Student: What is the target?

Tutor: It is a DUF6907 domain-containing protein from Nocardia, possibly just one domain of it. The site is a face of strands bordered by loops, mixing charged and nonpolar side chains.

Student: The target sequence is: MLVCPEWCVDHREAPDASAPDEDAAHWGPKRTLVIPPPPGADETSVVVQACAFDDFGSRWCCVDLVLPDEDWVQLPQSLAYRAATLLVSAADTCDAVGAVAGPCPSWCESGRRAHPDDGSALHSSQKTLLRSDEPSERDLLSVQVFADDEKGARTTNIDLWLQSGVVTLTADQARLLAGLIQDEAKRLPPVKR

The starting design, an 85-residue minibinder, is: GPPKDLHDLQLTLKKAHFEVTTFLDLFDTPAADRAYGEVDRLFLKAQSAIREALAGPPDEATVERVRAEVFRLIGRMRETALAAA

In silico complex, binder last:
Amino acid sequence: MLVCPEWCVDHREAPDASAPDEDAAHWGPKRTLVIPPPPGADETSVVVQACAFDDFGSRWCCVDLVLPDEDWVQLPQSLAYRAATLLVSAADTCDAVGAVAGPCPSWCESGRRAHPDDGSALHSSQKTLLRSDEPSERDLLSVQVFADDEKGARTTNIDLWLQSGVVTLTADQARLLAGLIQDEAKRLPPVKR
Amino acid sequence: GPPKDLHDLQLTLKKAHFEVTTFLDLFDTPAADRAYGEVDRLFLKAQSAIREALAGPPDEATVERVRAEVFRLIGRMRETALAAA
Repeated sequence: MLVCPEWCVDHREAPDASAPDEDAAHWGPKRTLVIPPPPGADETSVVVQACAFDDFGSRWCCVDLVLPDEDWVQLPQSLAYRAATLLVSAADTCDAVGAVAGPCPSWCESGRRAHPDDGSALHSSQKTLLRSDEPSERDLLSVQVFADDEKGARTTNIDLWLQSGVVTLTADQARLLAGLIQDEAKRLPPVKR
Repeated sequence: GPPKDLHDLQLTLKKAHFEVTTFLDLFDTPAADRAYGEVDRLFLKAQSAIREALAGPPDEATVERVRAEVFRLIGRMRETALAAA
């Protein structure tokens, strides 16, 4: 029977005593980024949590990244670090852009060819995909930066997409989330080569 | 209530836009580039309708009117993308 990770605060023991390491699970403390709601909306949050799953005496560790509406992804340690890097890079992209509407940012992919003449524009970056290293190359998440020009003002945001859900983050919120992901990824044992 | 319904509608609009622009990203043609621009224009029009409704206290009649307009615009986004394929 595998020992609980030191960060374990909740667990499920194997359901079959004759297979003590089959289908056991361990969870770390939930770390929550709370996104303040606009007036009249429900509060939203993103949850980050270290996890370990035992099967046949082998342990698989990951960071859970959970959006509202039960949309989630499990990130092995290296992919959790890469997800954090994508969020910081997106935040840096937002910070490089001024608060005044104007020419397309250098990263604008979607709207620069046909922006309306009325001073409103949606500028979007290339979608940056994080894919599993497994043979299937499953998409785990994507990150996209937007600049939204309206009435002479430019507002930047970052969309973090999982399979069916999205959360919209400011640059500061993206950095906070990246920090949570990194902190939980550091709890996981390093993957041996 | 009405404000929550409009925020849920904004989420629906964002998901539709993501779906359509991901589809258009499969093509490297002038028609797809023009369609992408038109899709963004339709998205901005729908988003503006939602934002305007949220700025005044919305009632149920406003929500129903804005929902109908937003779904009409989503339909046009999808048609624009399919025509460019």

How do they meet?

Tutor: Binder helix 1 runs from the target's P38–D42 loop past W161 to K127, while helix 2 faces the target's R113, L122 and D148. All structures and outcomes here come from computer prediction, not experiment.

Student: What happens when the binder takes K15E and Y36W?

Tutor: That candidate is predicted to bind far worse. Binder K15 lay against target W161 and hydrogen-bonded to the S164 backbone, while binder Y36 touched S110. No reliable arrangement emerges for the new complex, so neither change can be singled out.

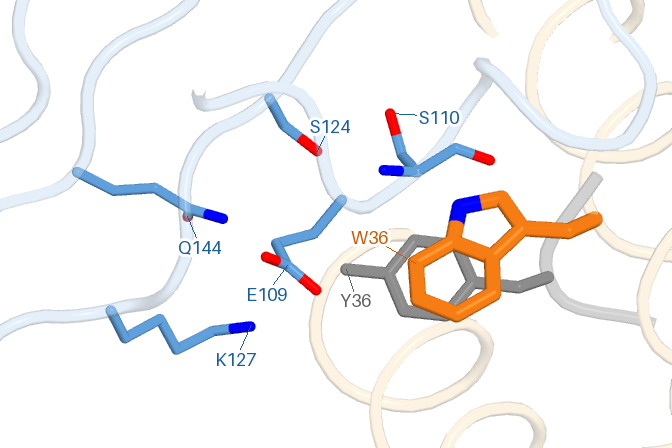
Y36W near target S110, S124 and K127, with the old side chain gray, the new orange and target residues blue. The close-ups each come from a single predicted structure, whose polar contacts are dashed; the discussion ignores those that don't recur across predictions.

Student: What about L11A with R51L?

Tutor: The calculation strongly disfavors it and cannot place the binder with confidence. Binder L11 only grazed target V166, but R51 formed salt bridges with target D148 and E150, which leucine cannot make.

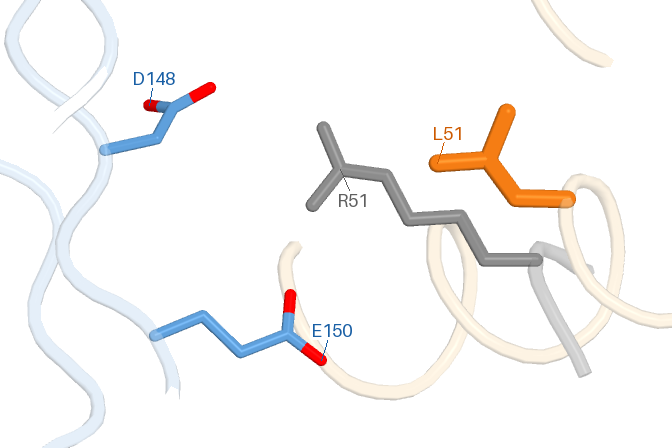
R51L beside target D148 and E150.

Student: And F18H with R76Q?

Tutor: This candidate is predicted to bind far better and becomes the running best. In helix 1, histidine keeps phenylalanine's contacts with target K127 and W161 and adds a hydrogen bond to W161. Binder K14 also settles against target D159, W161 and V166. Position 76, in helix 3, makes no lasting contact either way. A polar ring at 18 is the likelier explanation, though it is not tested alone.

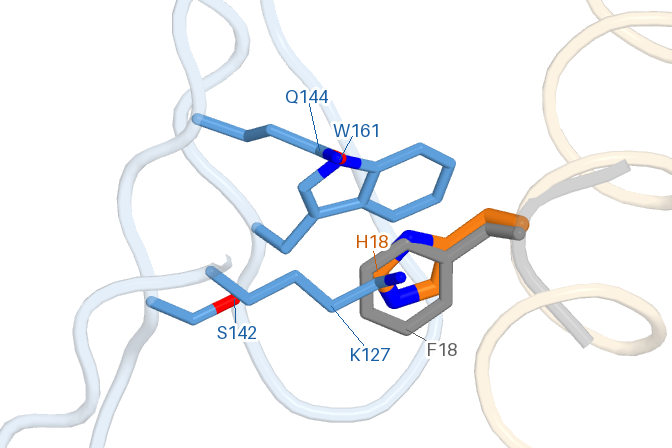
F18H among target K127, Q144 and W161.

Student: How do K4Q and Y36S fare on that background?

Tutor: They are expected to hurt badly, and the binder's placement becomes uncertain. Binder K4 paired with target D42, and Y36 rested against R113. Glutamine lacks the charge and serine the ring, so either loss could matter.

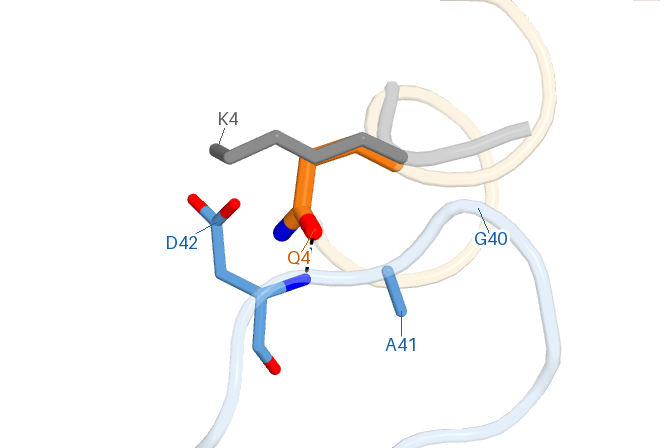
K4Q by target G40, A41 and D42.

Student: What about D33I with Y36E?

Tutor: The candidate is much less likely to bind, by the model. Binder D33 loses its salt bridge to target R112, and position 36 leaves R113. Neither replacement holds a contact, even though glutamate might seem suited to arginine.

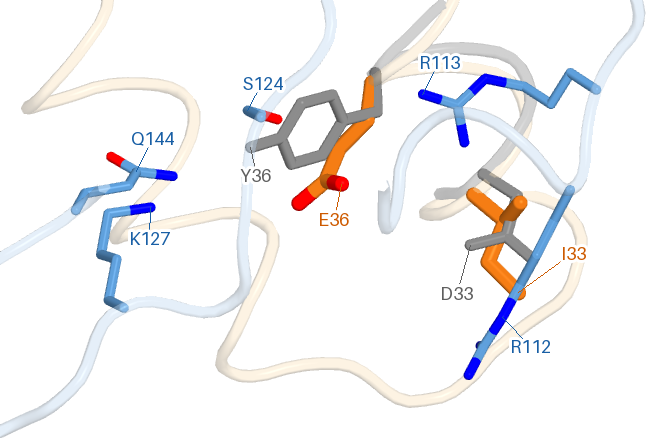
Y36E and D33I near target R112, R113 and S124.

Student: And D25E with Y36R?

Tutor: These are predicted to impair binding greatly. Binder D25 bridged target R113 and K127, whereas the longer glutamate keeps only K127, and binder T21 loses its hydrogen bond there. Arginine at 36 still touches target R113 and hydrogen-bonds to S124, but its positive charge probably repels R113.

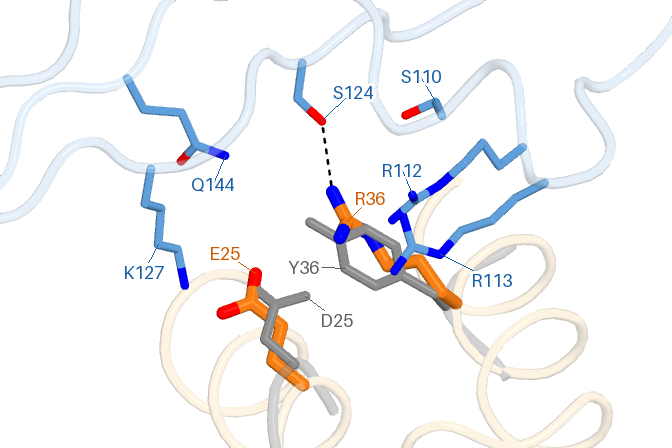
Y36R and D25E near target R113, S124 and K127.

Student: What do K15H and Q47R do?

Tutor: The calculation favors them, so they join F18H and R76Q in the running best. Binder H15 stays against target W161 and restores the S164 backbone hydrogen bond seen at the start. At 47, a hydrogen bond to target D148 becomes a salt bridge, a plausible gain at this acidic patch. Either change, or both, may be responsible.

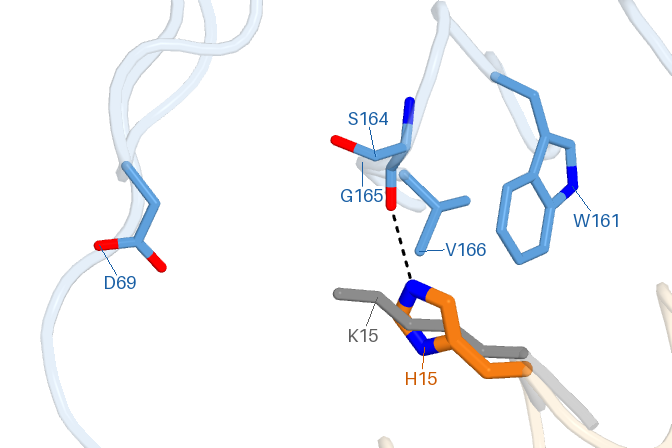
K15H beside target W161, S164 and V166.

Student: How about P3R with H7Y?

Tutor: That candidate is predicted to bind worse. Position 3 only brushes the target's loop with either side chain. Tyrosine at 7 lies along target P38, G40 and A41 but lacks histidine's hydrogen bond to the P39 backbone, and binder K4 loses its backbone bond to G40. The larger ring may fit this loop less well.

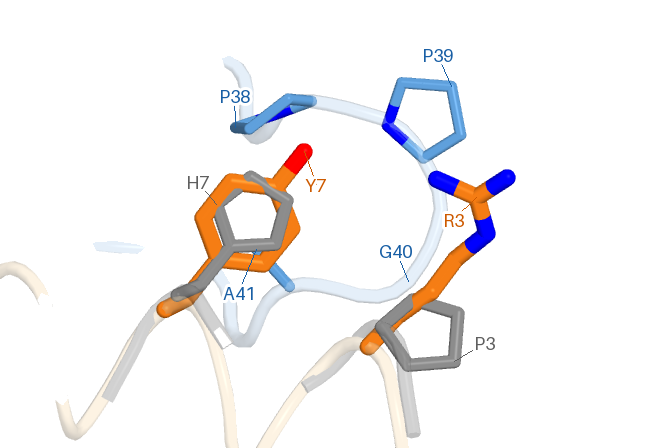
H7Y and P3R along target P38, P39, G40 and A41.

Student: And Y36I with F43L?

Tutor: They are expected to hurt. Binder Y36 now touches target S110 and R113 and hydrogen-bonds to S124, and isoleucine keeps none of this. Leucine at 43 scarcely reaches target L122, where phenylalanine sat snugly. Both aromatic rings seem to supply useful reach.

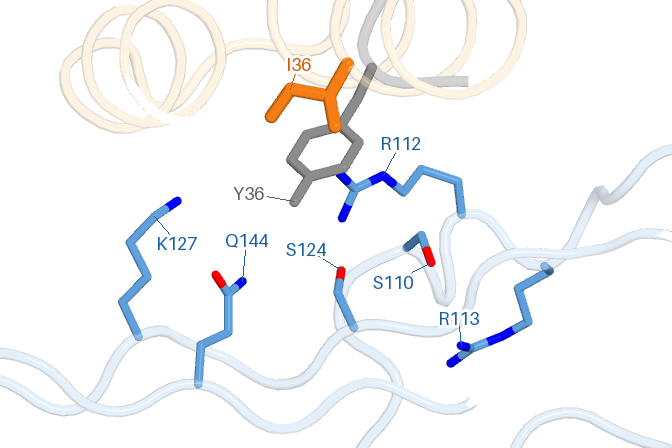
Y36I near target S110, R113 and S124.

Student: What if H7Y comes with R47Q?

Tutor: By the model, this candidate is less likely to bind. Tyrosine again forfeits the hydrogen bond to target P39, while position 47 returns from a salt bridge to a hydrogen bond with D148. H7Y is now disfavored in both pairings, which is suggestive but does not isolate it.

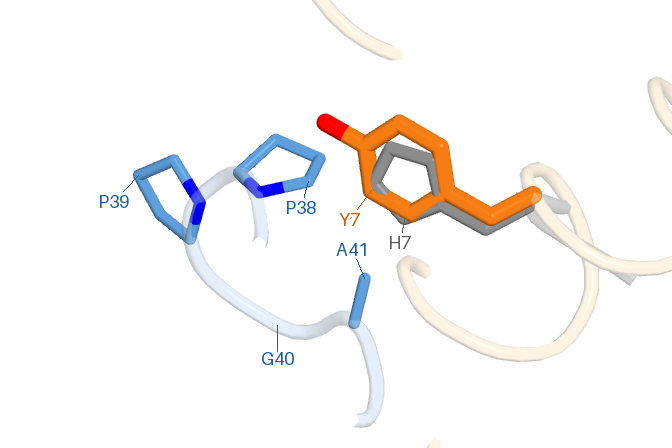
H7Y against target P38, P39, G40 and A41.

Student: What about H17Q with D33Y?

Tutor: Predicted binding is far worse. Binder position 17 is marginal before and after, skimming target L122. Tyrosine at 33 touches target R113 and hydrogen-bonds to R112, but gives up aspartate's salt bridge to R113. Binder Y36 also leaves target S110, and L44 leaves L122, suggesting that helix 2 sits less well.

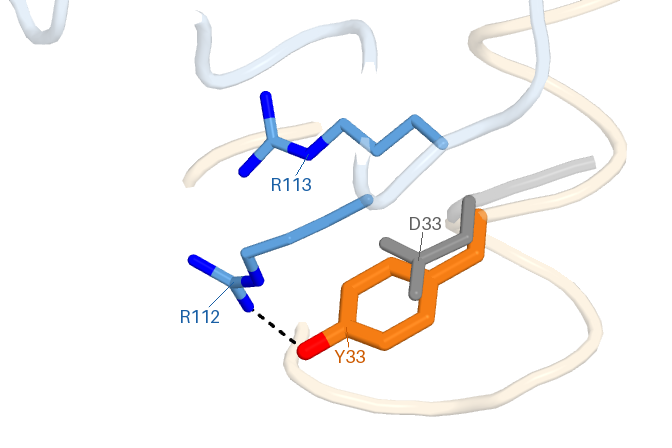
D33Y beside target R112 and R113.

Student: And R47E with R51F?

Tutor: The pair is heavily disfavored by the calculation. Both binder arginines bridged target D148, and R51 also reached E150. Glutamate now puts negative charge beside D148, probably repelling it, while phenylalanine finds no stable partner.

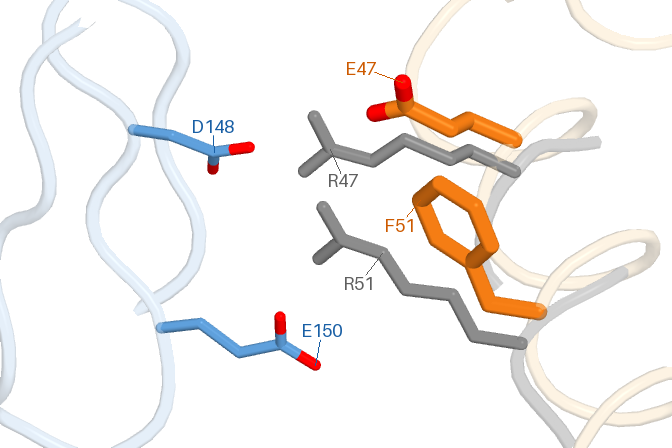
R47E and R51F facing target D148 and E150.

Student: How does H17I with R51L fare?

Tutor: It is predicted to bind much worse. Binder position 17 loses only faint contacts with target L122 and F146, while 51 loses its salt bridges to D148 and E150. Every candidate replacing R51 has fallen sharply, which points to its charge, although another change always accompanies it.

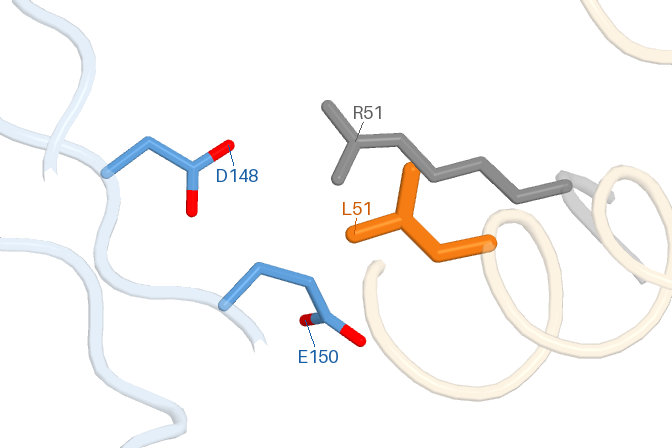
R51L near target D148 and E150.

Student: What about K14E with R47E?

Tutor: They are expected to hurt severely, and no dependable complex is predicted. Binder K14 paired with target D159 while lying across W161 and V166, and R47 paired with D148. Reversing both charges would presumably turn attraction into repulsion.

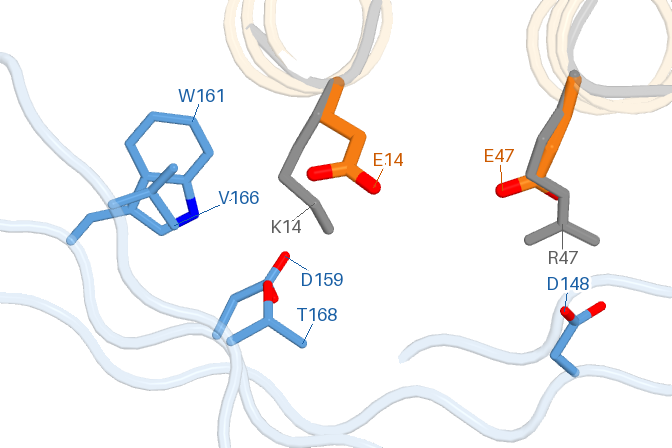
K14E and R47E, laid onto the earlier design's pose, near target D148, D159 and W161.

Student: And H7M with Y36A?

Tutor: This candidate is far less likely to bind, by the model. Methionine at 7 retains only target P38, and binder K4 loses hold of G40 and D42. Alanine at 36 still touches target R113 but loses S110 and S124. Both ends of the interface seem to loosen.

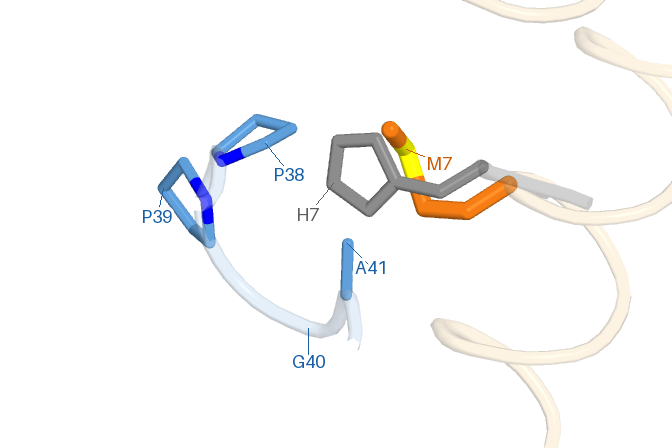
H7M beside target P38, P39, G40 and A41.

Student: What do D25M and R47F do?

Tutor: They are predicted to impair binding greatly. Methionine still touches target K127, and phenylalanine lies against L122, but the salt bridges to K127 and D148 are gone. Binder H18 also shifts its hydrogen bonding from target W161 to K127. Nonpolar contact apparently cannot replace these charge pairs.

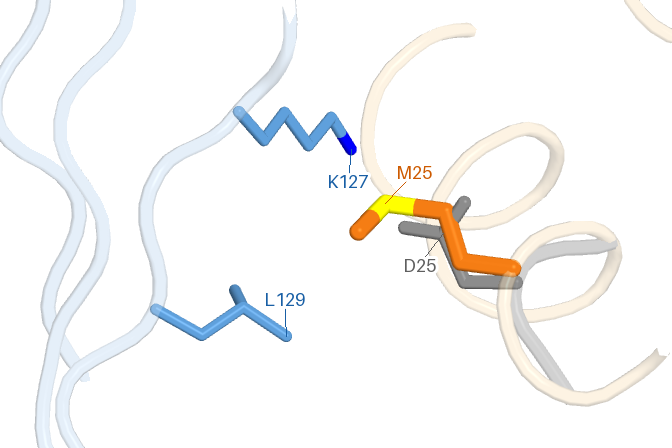
D25M near target K127 and L129, with the old binder laid onto the new pose.

Student: How about K14R with T22D?

Tutor: The calculation disfavors them by a wide margin. Arginine at 14 keeps target D159 and V166 and hydrogen-bonds to T168, but leaves W161. Binder position 22 goes from grazing target K127 to forming a salt bridge with it, while D25 loses its own. These trades do not clearly explain so large a drop.

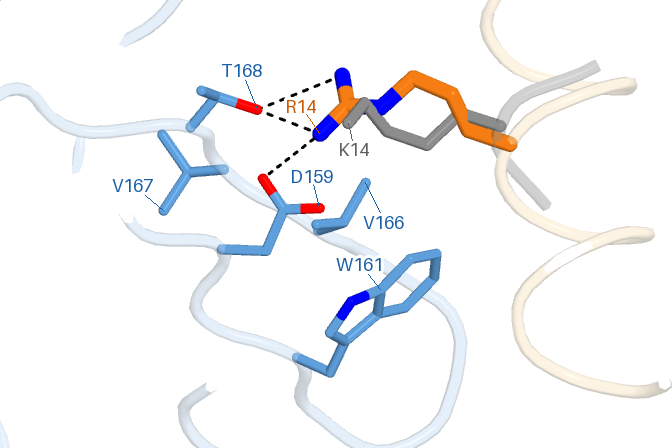
K14R among target D159, W161, V166 and T168.

Student: Which design is best overall?

Tutor: The one carrying K15H, F18H, Q47R and R76Q, which is predicted to bind far better than the start, with a confidently modelled interface.

Its sequence is: GPPKDLHDLQLTLKHAHHEVTTFLDLFDTPAADRAYGEVDRLFLKARSAIREALAGPPDEATVERVRAEVFRLIGQMRETALAAA

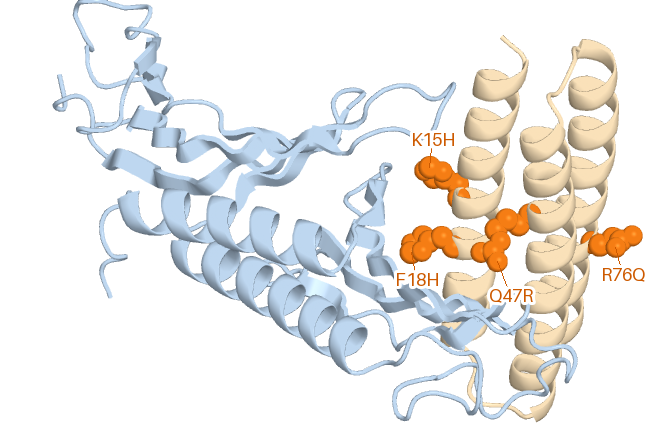
The final complex, with the target pale blue, the binder pale orange and the changed side chains as orange spheres.

Student: So what does this target want from a binder?

Tutor: The predictions favor matched charges, with the caution that all changes come in pairs. Binder R47 and R51 suit the target's acidic D148 and E150, K14 suits D159, and K4 suits D42. Aspartates at binder 25 and 33 answer target K127 and R113.

Between these, the predictions favor rings that also hydrogen-bond: binder H15 and H18 around target W161, H7 against the P38 loop, and Y36 by S110, R113 and S124. Binder F43 and L44 provide nonpolar cover for target L122.

They argue against placing like charges together, trading salt bridges for hydrophobic side chains, and replacing Y36. Even the conservative D25E and K14R appear only in strongly disfavored candidates, so side-chain length and shape may matter alongside charge.